# Designing a minibinder against a thioesterase superfamily protein

The binder covers a largely hydrophobic helical surface of its target, a thioesterase superfamily protein, along with a neighbouring strand and several surrounding loops. All structures and binding effects described here come from computation, and none is an experimental result.

Target sequence: MDNGICEAVVKHDKKYDGIYESFHGGLLMTVADSISAFALLTLAGAEAKITTTDMNIRFLAACRTDVRAVARVIKHGRTLAPVAVDLYDMNNVHVAVAQVNYIILKPFNG

Starting binder, 92 residues: DLELYFKGINPKSFAFAMMNFLKNEFGGKSEEEMAKELAELDPELGELFEDVYSQYEKVKDSGASEAELRKLMKSFQKFMQRYFEVLAKLFQ

At the start, the binder's helix 1 lies across target Phe38, Leu41 and Thr42, while its helix 4 reaches target Tyr16, Leu27, Thr30 and Val31. A short binder strand sits beside the target's strand. Each trial alters the current lead, the best design so far, and its changes carry forward only if it ranks better.

## The two helices and the N-terminus

Q: What happens when binder lysine 89 changes to tryptophan?

A: The design ranks about the same, so Lys89 stays. Both side chains rest against target Tyr16 from helix 4, and the aromatic ring brings no evident advantage. Elsewhere, binder Lys23 meets target Phe108, while binder Leu87 leaves target Thr30.

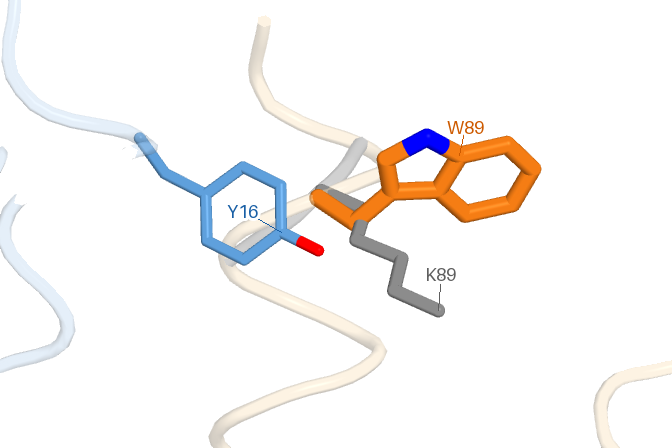
Lysine 89 to tryptophan beside target Tyr16, with the old side chain gray, the new one orange and the target blue. The close-ups each come from a single predicted structure, whose polar contacts are dashed; the description keeps to bonds found in a majority of the models.

Q: How does changing binder alanine 17 to tryptophan fare?

A: It underperforms in silico and is dropped. In helix 1, Ala17 touches target Phe38 and Thr42. Tryptophan trades Thr42 for Leu41, and neighbouring binder Phe16 loses target Ala46. The double ring may be awkward to accommodate between the helices.

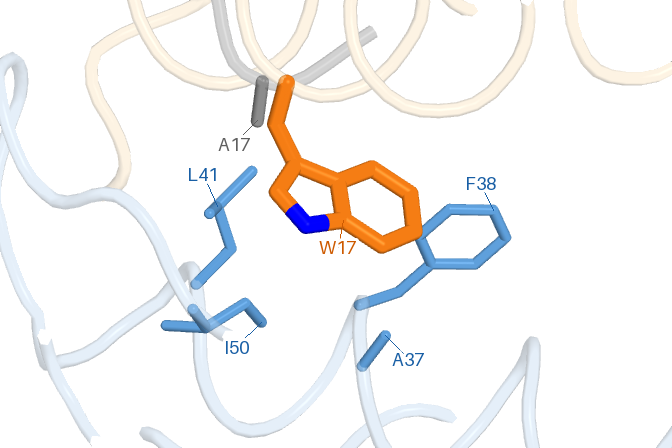
Alanine 17 to tryptophan near target Ala37, Phe38, Leu41 and Ile50, with the old binder overlaid on the new pose.

Q: What about binder aspartate 1 to serine with glutamine 77 to glutamate?

A: The pair is predicted to boost binding, and this design becomes the current lead. Neither position holds a steady target contact before or after. Elsewhere, binder Lys23 gains a salt bridge to target Glu47 and contact with Phe108, and binder Asn20 hydrogen-bonds to the Glu47 backbone, although binder Phe16 and Leu87 lose contacts. The benefit appears indirect and cannot be assigned to either change.

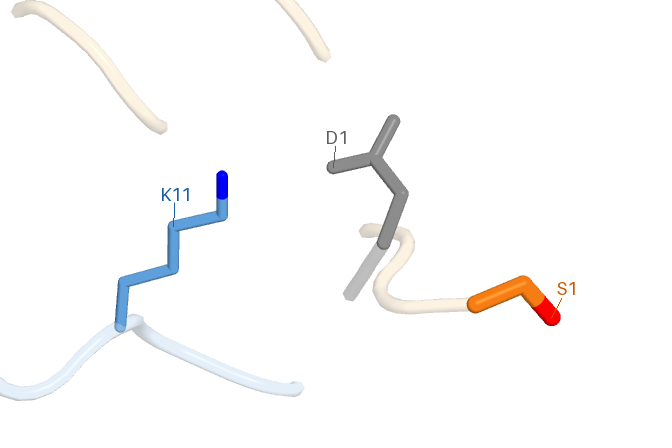
Aspartate 1 to serine, shown with target Lys11.

## The strand and nearby positions

Q: What does changing binder tyrosine 5 to arginine do?

A: Predicted binding is essentially unchanged, and Tyr5 remains. Tyrosine lies against target Glu7 and shares a backbone hydrogen bond with it, whereas arginine only grazes Glu7, Ala8 and Val9. The contacts do not explain why this loss is tolerated.

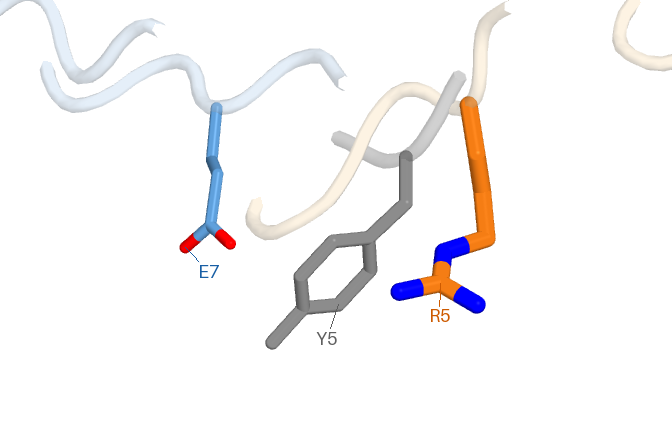
Tyrosine 5 to arginine beside target Glu7.

Q: What follows from binder glutamate 3 to glycine plus asparagine 20 to glycine?

A: The design ranks better and takes over as the current lead. Position 3 only brushes target Val9 either way. In helix 1, Gly20 gives up asparagine's hydrogen bonds to the backbone of target Gly45 and Glu47. Meanwhile, binder Leu4 shifts from target Ala8 to Val10, binder Tyr5 pairs its backbone with target Val9, and binder Phe6 reaches target Ala8. Added flexibility may let the strand settle, but neither glycine is tested alone.

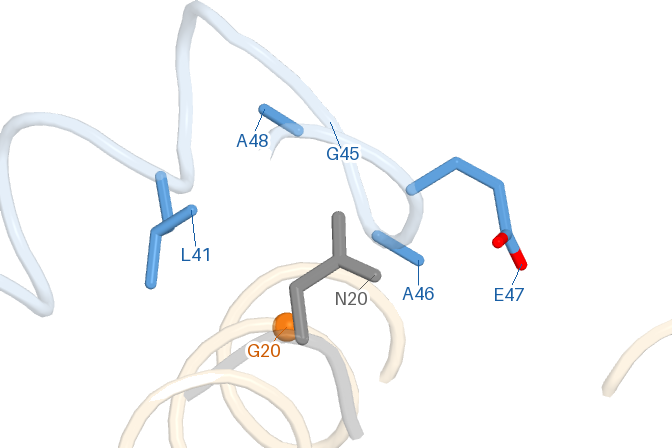
Asparagine 20 to glycine near target Leu41 and the loop from Gly45 to Ala48.

Q: How do binder phenylalanine 6 to tryptophan and methionine 19 to phenylalanine fare together?

A: They are predicted to diminish binding, and neither is kept. Trp6 retains target Cys6, Ala8 and Phe38 and adds Ile35, while position 19 in helix 1 loses a marginal contact with target Ala46. Crowding at position 6 is possible, but the contacts give no clear cause.

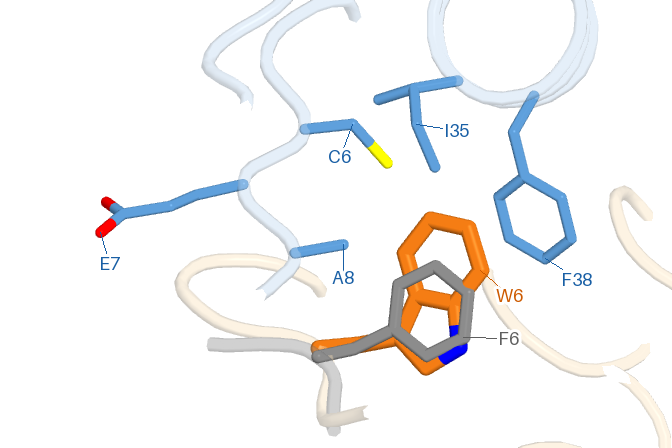
Phenylalanine 6 to tryptophan among target Cys6, Ala8, Ile35 and Phe38.

Q: What is the effect of binder leucine 2 to proline?

A: It outperforms the current lead in silico and carries forward. Neither residue makes steady contact with the target. Proline restricts backbone motion and might steady the loop leading into the strand, though the contacts cannot confirm this.

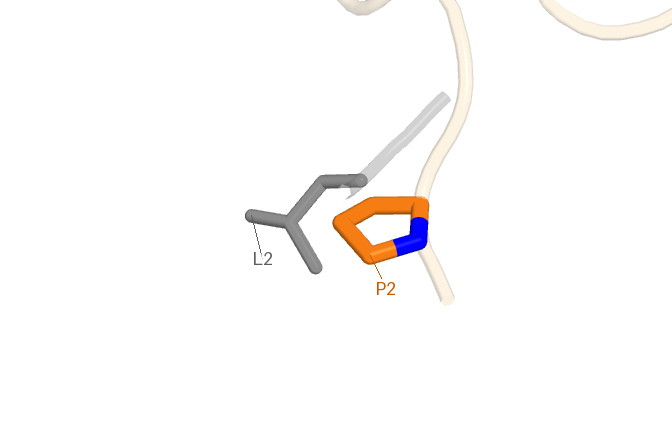
Leucine 2 to proline, with no target residue near enough to show.

Q: What about binder lysine 7 to valine with glutamate 85 to aspartate?

A: The ranking holds level, so neither is adopted. Val7 loses the salt bridge to target Glu7 but preserves the packing and backbone hydrogen bond there. In helix 4, Asp85 still places a negative charge near target Asp13. The salt bridge appears dispensable in this combination.

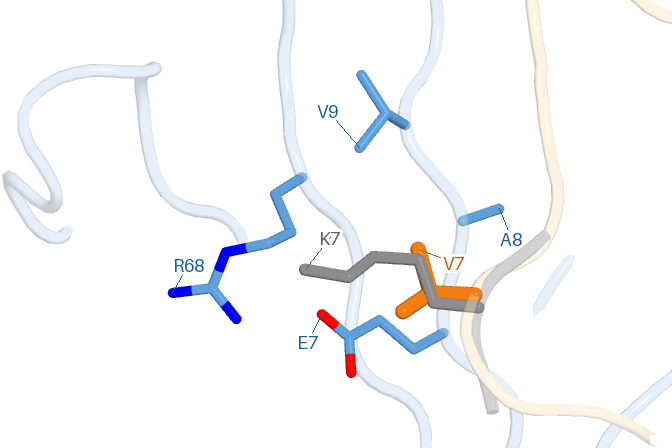
Lysine 7 to valine near target Glu7, Ala8, Val9 and Arg68.

## Around the hydrophobic centre

Q: What comes of binder glutamine 81 to aspartate and phenylalanine 84 to valine?

A: This helix 4 pair ranks worse and is set aside. Phe84 spans target Val10, Thr30, Val31 and Ser34, while valine only skims Val10 and Leu27. Position 81 has little contact with target Lys11 in either form. Lost hydrophobic packing is a plausible cause, although the aspartate may contribute.

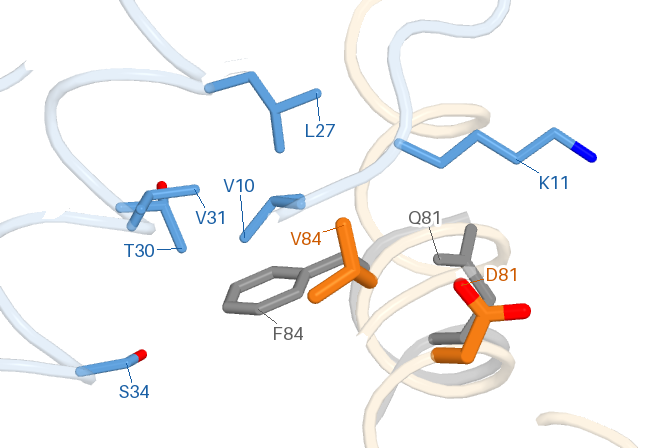
Phenylalanine 84 to valine and glutamine 81 to aspartate, with target Val10, Lys11, Leu27, Thr30, Val31 and Ser34.

Q: How does the design respond to binder tyrosine 5 to glutamate with phenylalanine 21 to aspartate?

A: It underperforms in silico, so the current lead stands. Glu5 keeps the backbone bond to target Val9 but loses the packing. Asp21 in helix 1 loses target Ser34 and puts a charge against Phe38, where shedding water is probably costly. Binder Ala17 also loses target Thr42. Either change could be responsible.

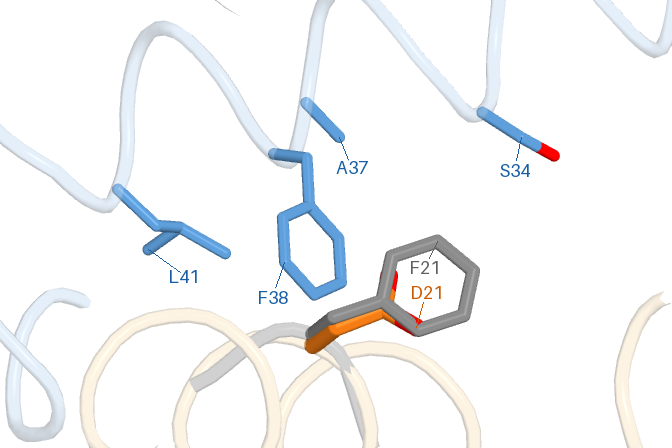
Phenylalanine 21 to aspartate facing target Ser34, Ala37, Phe38 and Leu41.

Q: What happens with binder phenylalanine 6 to tyrosine and lysine 7 to leucine?

A: Binding is predicted to diminish, and both are discarded. Tyr6 loses target Ala8, and Leu7 loses both the salt bridge and the backbone bond to target Glu7. The backbone bond between binder Tyr5 and target Val9 also disappears, suggesting that the pair loosens the whole strand.

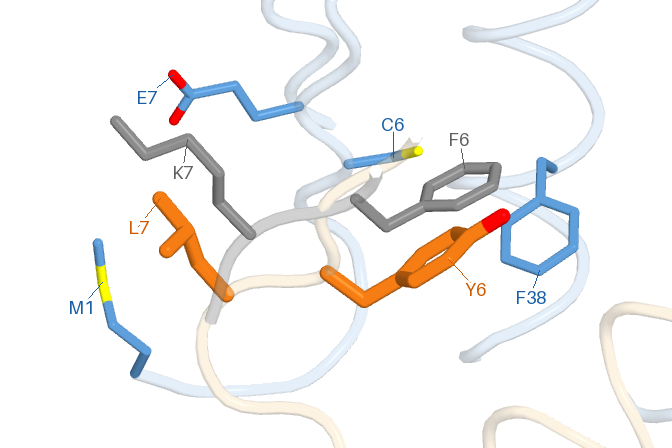
Phenylalanine 6 to tyrosine and lysine 7 to leucine near target Met1, Cys6, Glu7 and Phe38, with the old binder overlaid on the new pose.

## Along helix 4

Q: What does binder glutamate 85 to proline do?

A: It ranks worse, and Glu85 stays. Proline removes the negative charge near target Asp13 and touches target Tyr16, both seemingly helpful. However, it lacks the backbone hydrogen used in helical bonding, so it may destabilize helix 4.

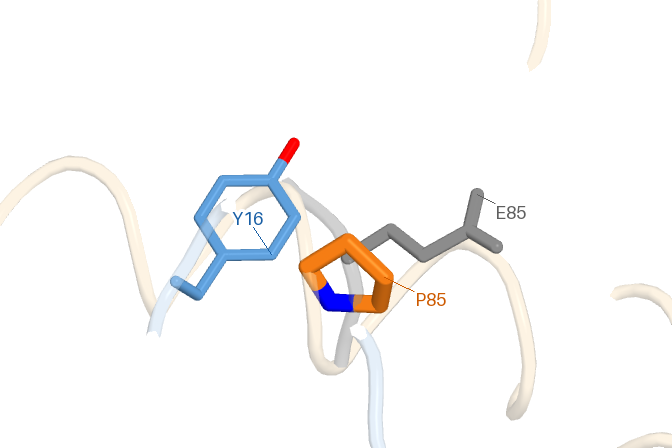
Glutamate 85 to proline beside target Tyr16.

Q: And binder glutamine 81 to lysine?

A: The change is predicted to diminish binding and is not kept. Glutamine lightly touches target Lys11, whereas lysine finds no steady partner, perhaps because the positive charges repel. Binder Gln92 also loses its hydrogen bond to the target Lys15 backbone, and binder Ser13 switches from target Asp2 to Asn3.

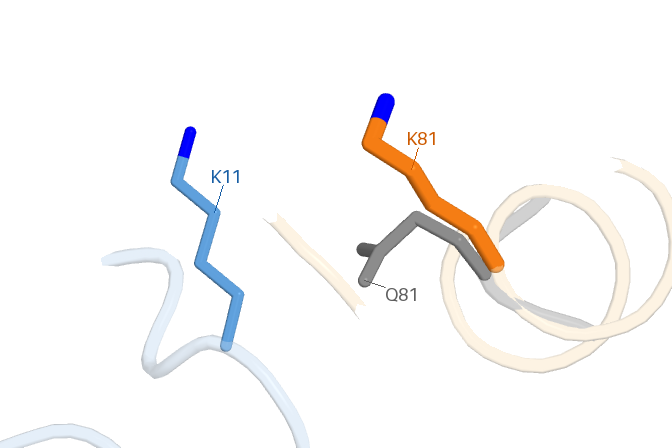
Glutamine 81 to lysine, shown with target Lys11.

Q: How do binder phenylalanine 76 to tyrosine and phenylalanine 91 to methionine fare?

A: Together they underperform in silico, so both phenylalanines remain. Tyr76 still meets target Phe38, while Met91 keeps target Gly26 and Leu27 but loses His24. The cost could come from that loss or from placing a hydroxyl in hydrophobic surroundings.

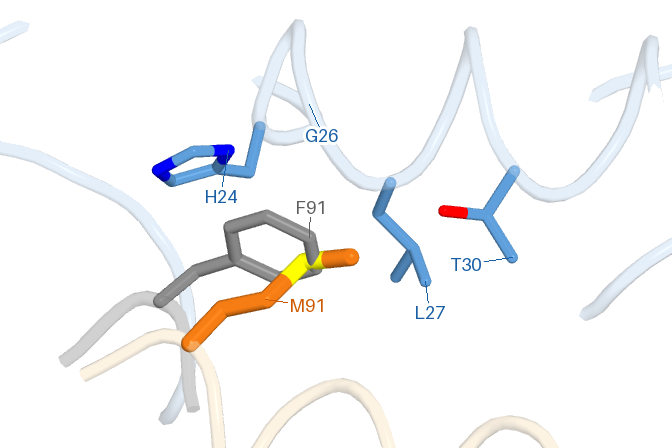
Phenylalanine 91 to methionine near target His24, Gly26, Leu27 and Thr30.

Q: What about binder isoleucine 9 to valine with phenylalanine 91 to leucine?

A: The result is on a par with the current lead, which is retained. Leu91 holds target His24 and Leu27 but loses Gly26. Loop position 9 trades faint contacts with target Phe38 and Thr42 for one with Met1. Binder residues 6 to 8 also engage Met1, possibly offsetting the packing that binder Phe14 and Ala17 lose.

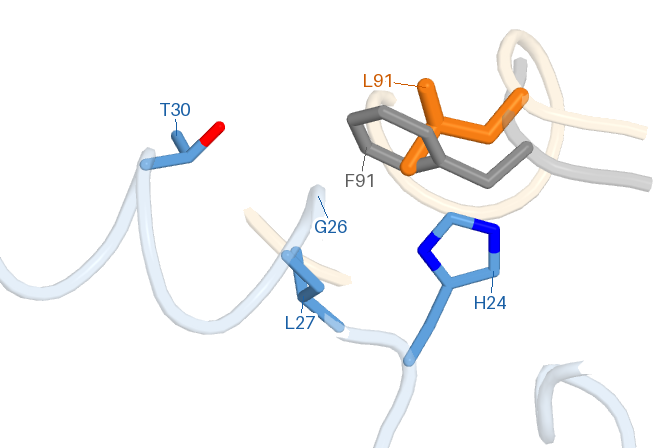
Phenylalanine 91 to leucine near target His24, Gly26, Leu27 and Thr30.

## The target's N-terminal segment and its surroundings

Q: What does binder lysine 7 to valine do alone?

A: Predicted binding stays about the same, and Lys7 remains. Valine keeps the packing and backbone bond with target Glu7 without the salt bridge. This isolated change suggests that the charge pair adds little, or that valine's preference for strands compensates.

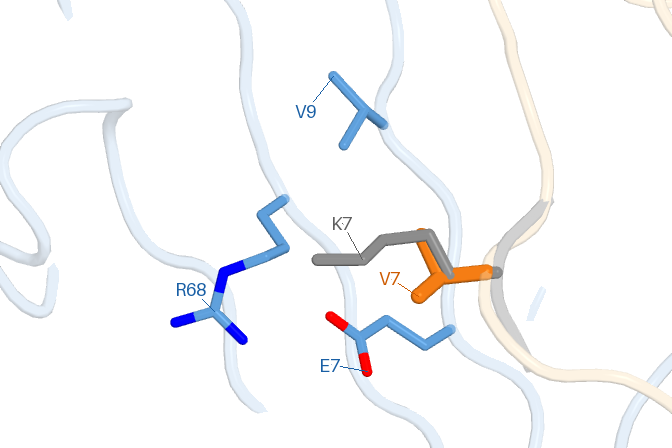
Lysine 7 to valine beside target Glu7, Val9 and Arg68.

Q: What follows from binder glycine 8 to glutamine plus alanine 17 to phenylalanine?

A: The design ranks level with the current lead and is not adopted. Gln8 adds a backbone hydrogen bond to target Met1 from a previously unengaged loop position. Phe17 keeps target Leu41 and Thr42 and gains Met1 and Ala46, but both it and binder Phe14 lose target Phe38. Gains may balance losses, so a larger residue at 17 can be tolerated in this pairing.

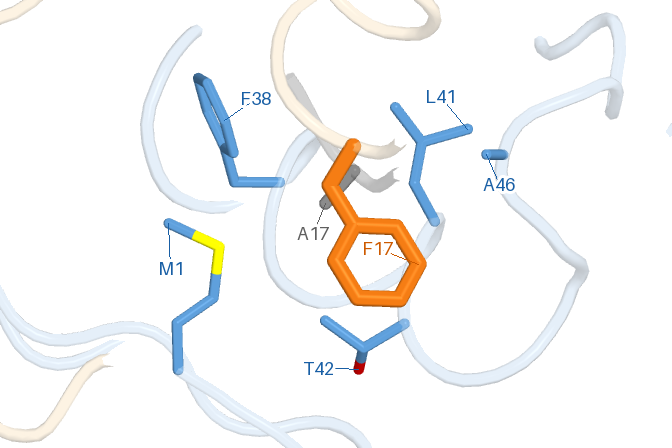
Alanine 17 to phenylalanine among target Met1, Phe38, Leu41, Thr42 and Ala46.

Q: How does binder glutamate 85 to aspartate fare alone?

A: It makes no appreciable difference in silico, and Glu85 stays. Binder Met19, Phe21 and Gln81 gain contacts while Phe16 and Gln92 lose some. The shorter side chain remains near target Asp13, so any repulsion presumably persists.

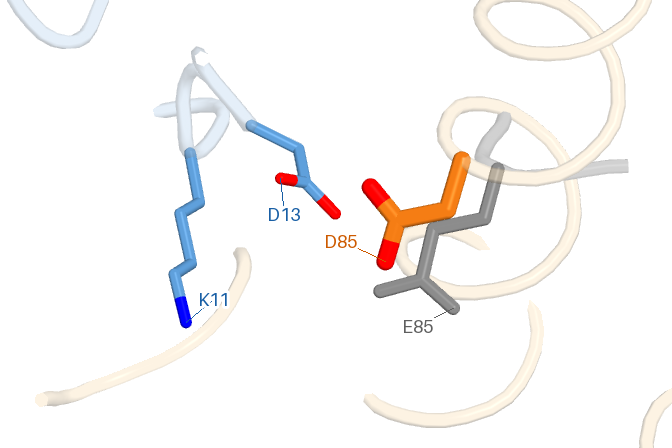
Glutamate 85 to aspartate near target Lys11 and Asp13.

## The whole interface

The best design ranks far better than the start, and its interface is predicted with confidence. It carries aspartate 1 to serine, leucine 2 to proline, glutamate 3 to glycine, asparagine 20 to glycine and glutamine 77 to glutamate.

Final sequence: SPGLYFKGINPKSFAFAMMGFLKNEFGGKSEEEMAKELAELDPELGELFEDVYSQYEKVKDSGASEAELRKLMKSFEKFMQRYFEVLAKLFQ

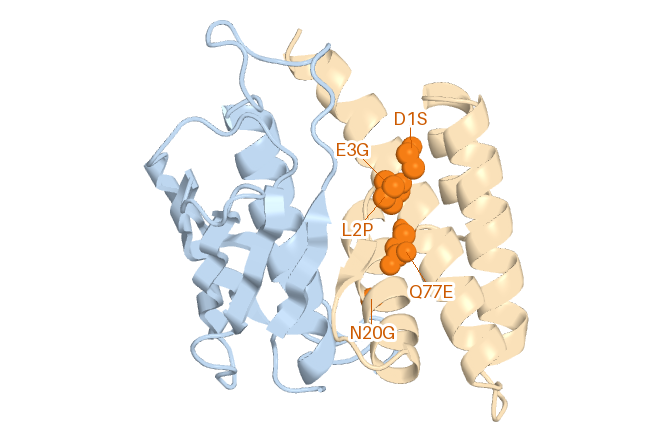
The final complex, with the target pale blue, the binder pale orange and the changed side chains as orange spheres.

The predictions favor a hydrophobic cluster around target Phe38, supplied by binder Phe6, Phe14, Ala17, Met18, Phe21 and Phe76. On helix 4, they favor a large nonpolar side chain at 84, against target Val10, Thr30 and Val31, and one at 91 that reaches target His24 and Leu27. Much of this evidence comes from paired changes, so individual preferences remain tentative.

At the edges, the favored design pairs its strand backbone with target Glu7 and Val9, and either lysine or valine serves at binder position 7. Binder Lys23 offers a positive charge to target Glu47, and binder Asn24 hydrogen-bonds to the backbone of target Ala48 and Ile50. All the retained changes end up with little or no target contact, so positions outside the interface also deserve attention.

The predictions disfavor tryptophan at binder position 17, lysine at 81 and proline at 85. Less certainly, they argue against enlarging Phe6, putting a negative charge at 21 or shrinking Phe84.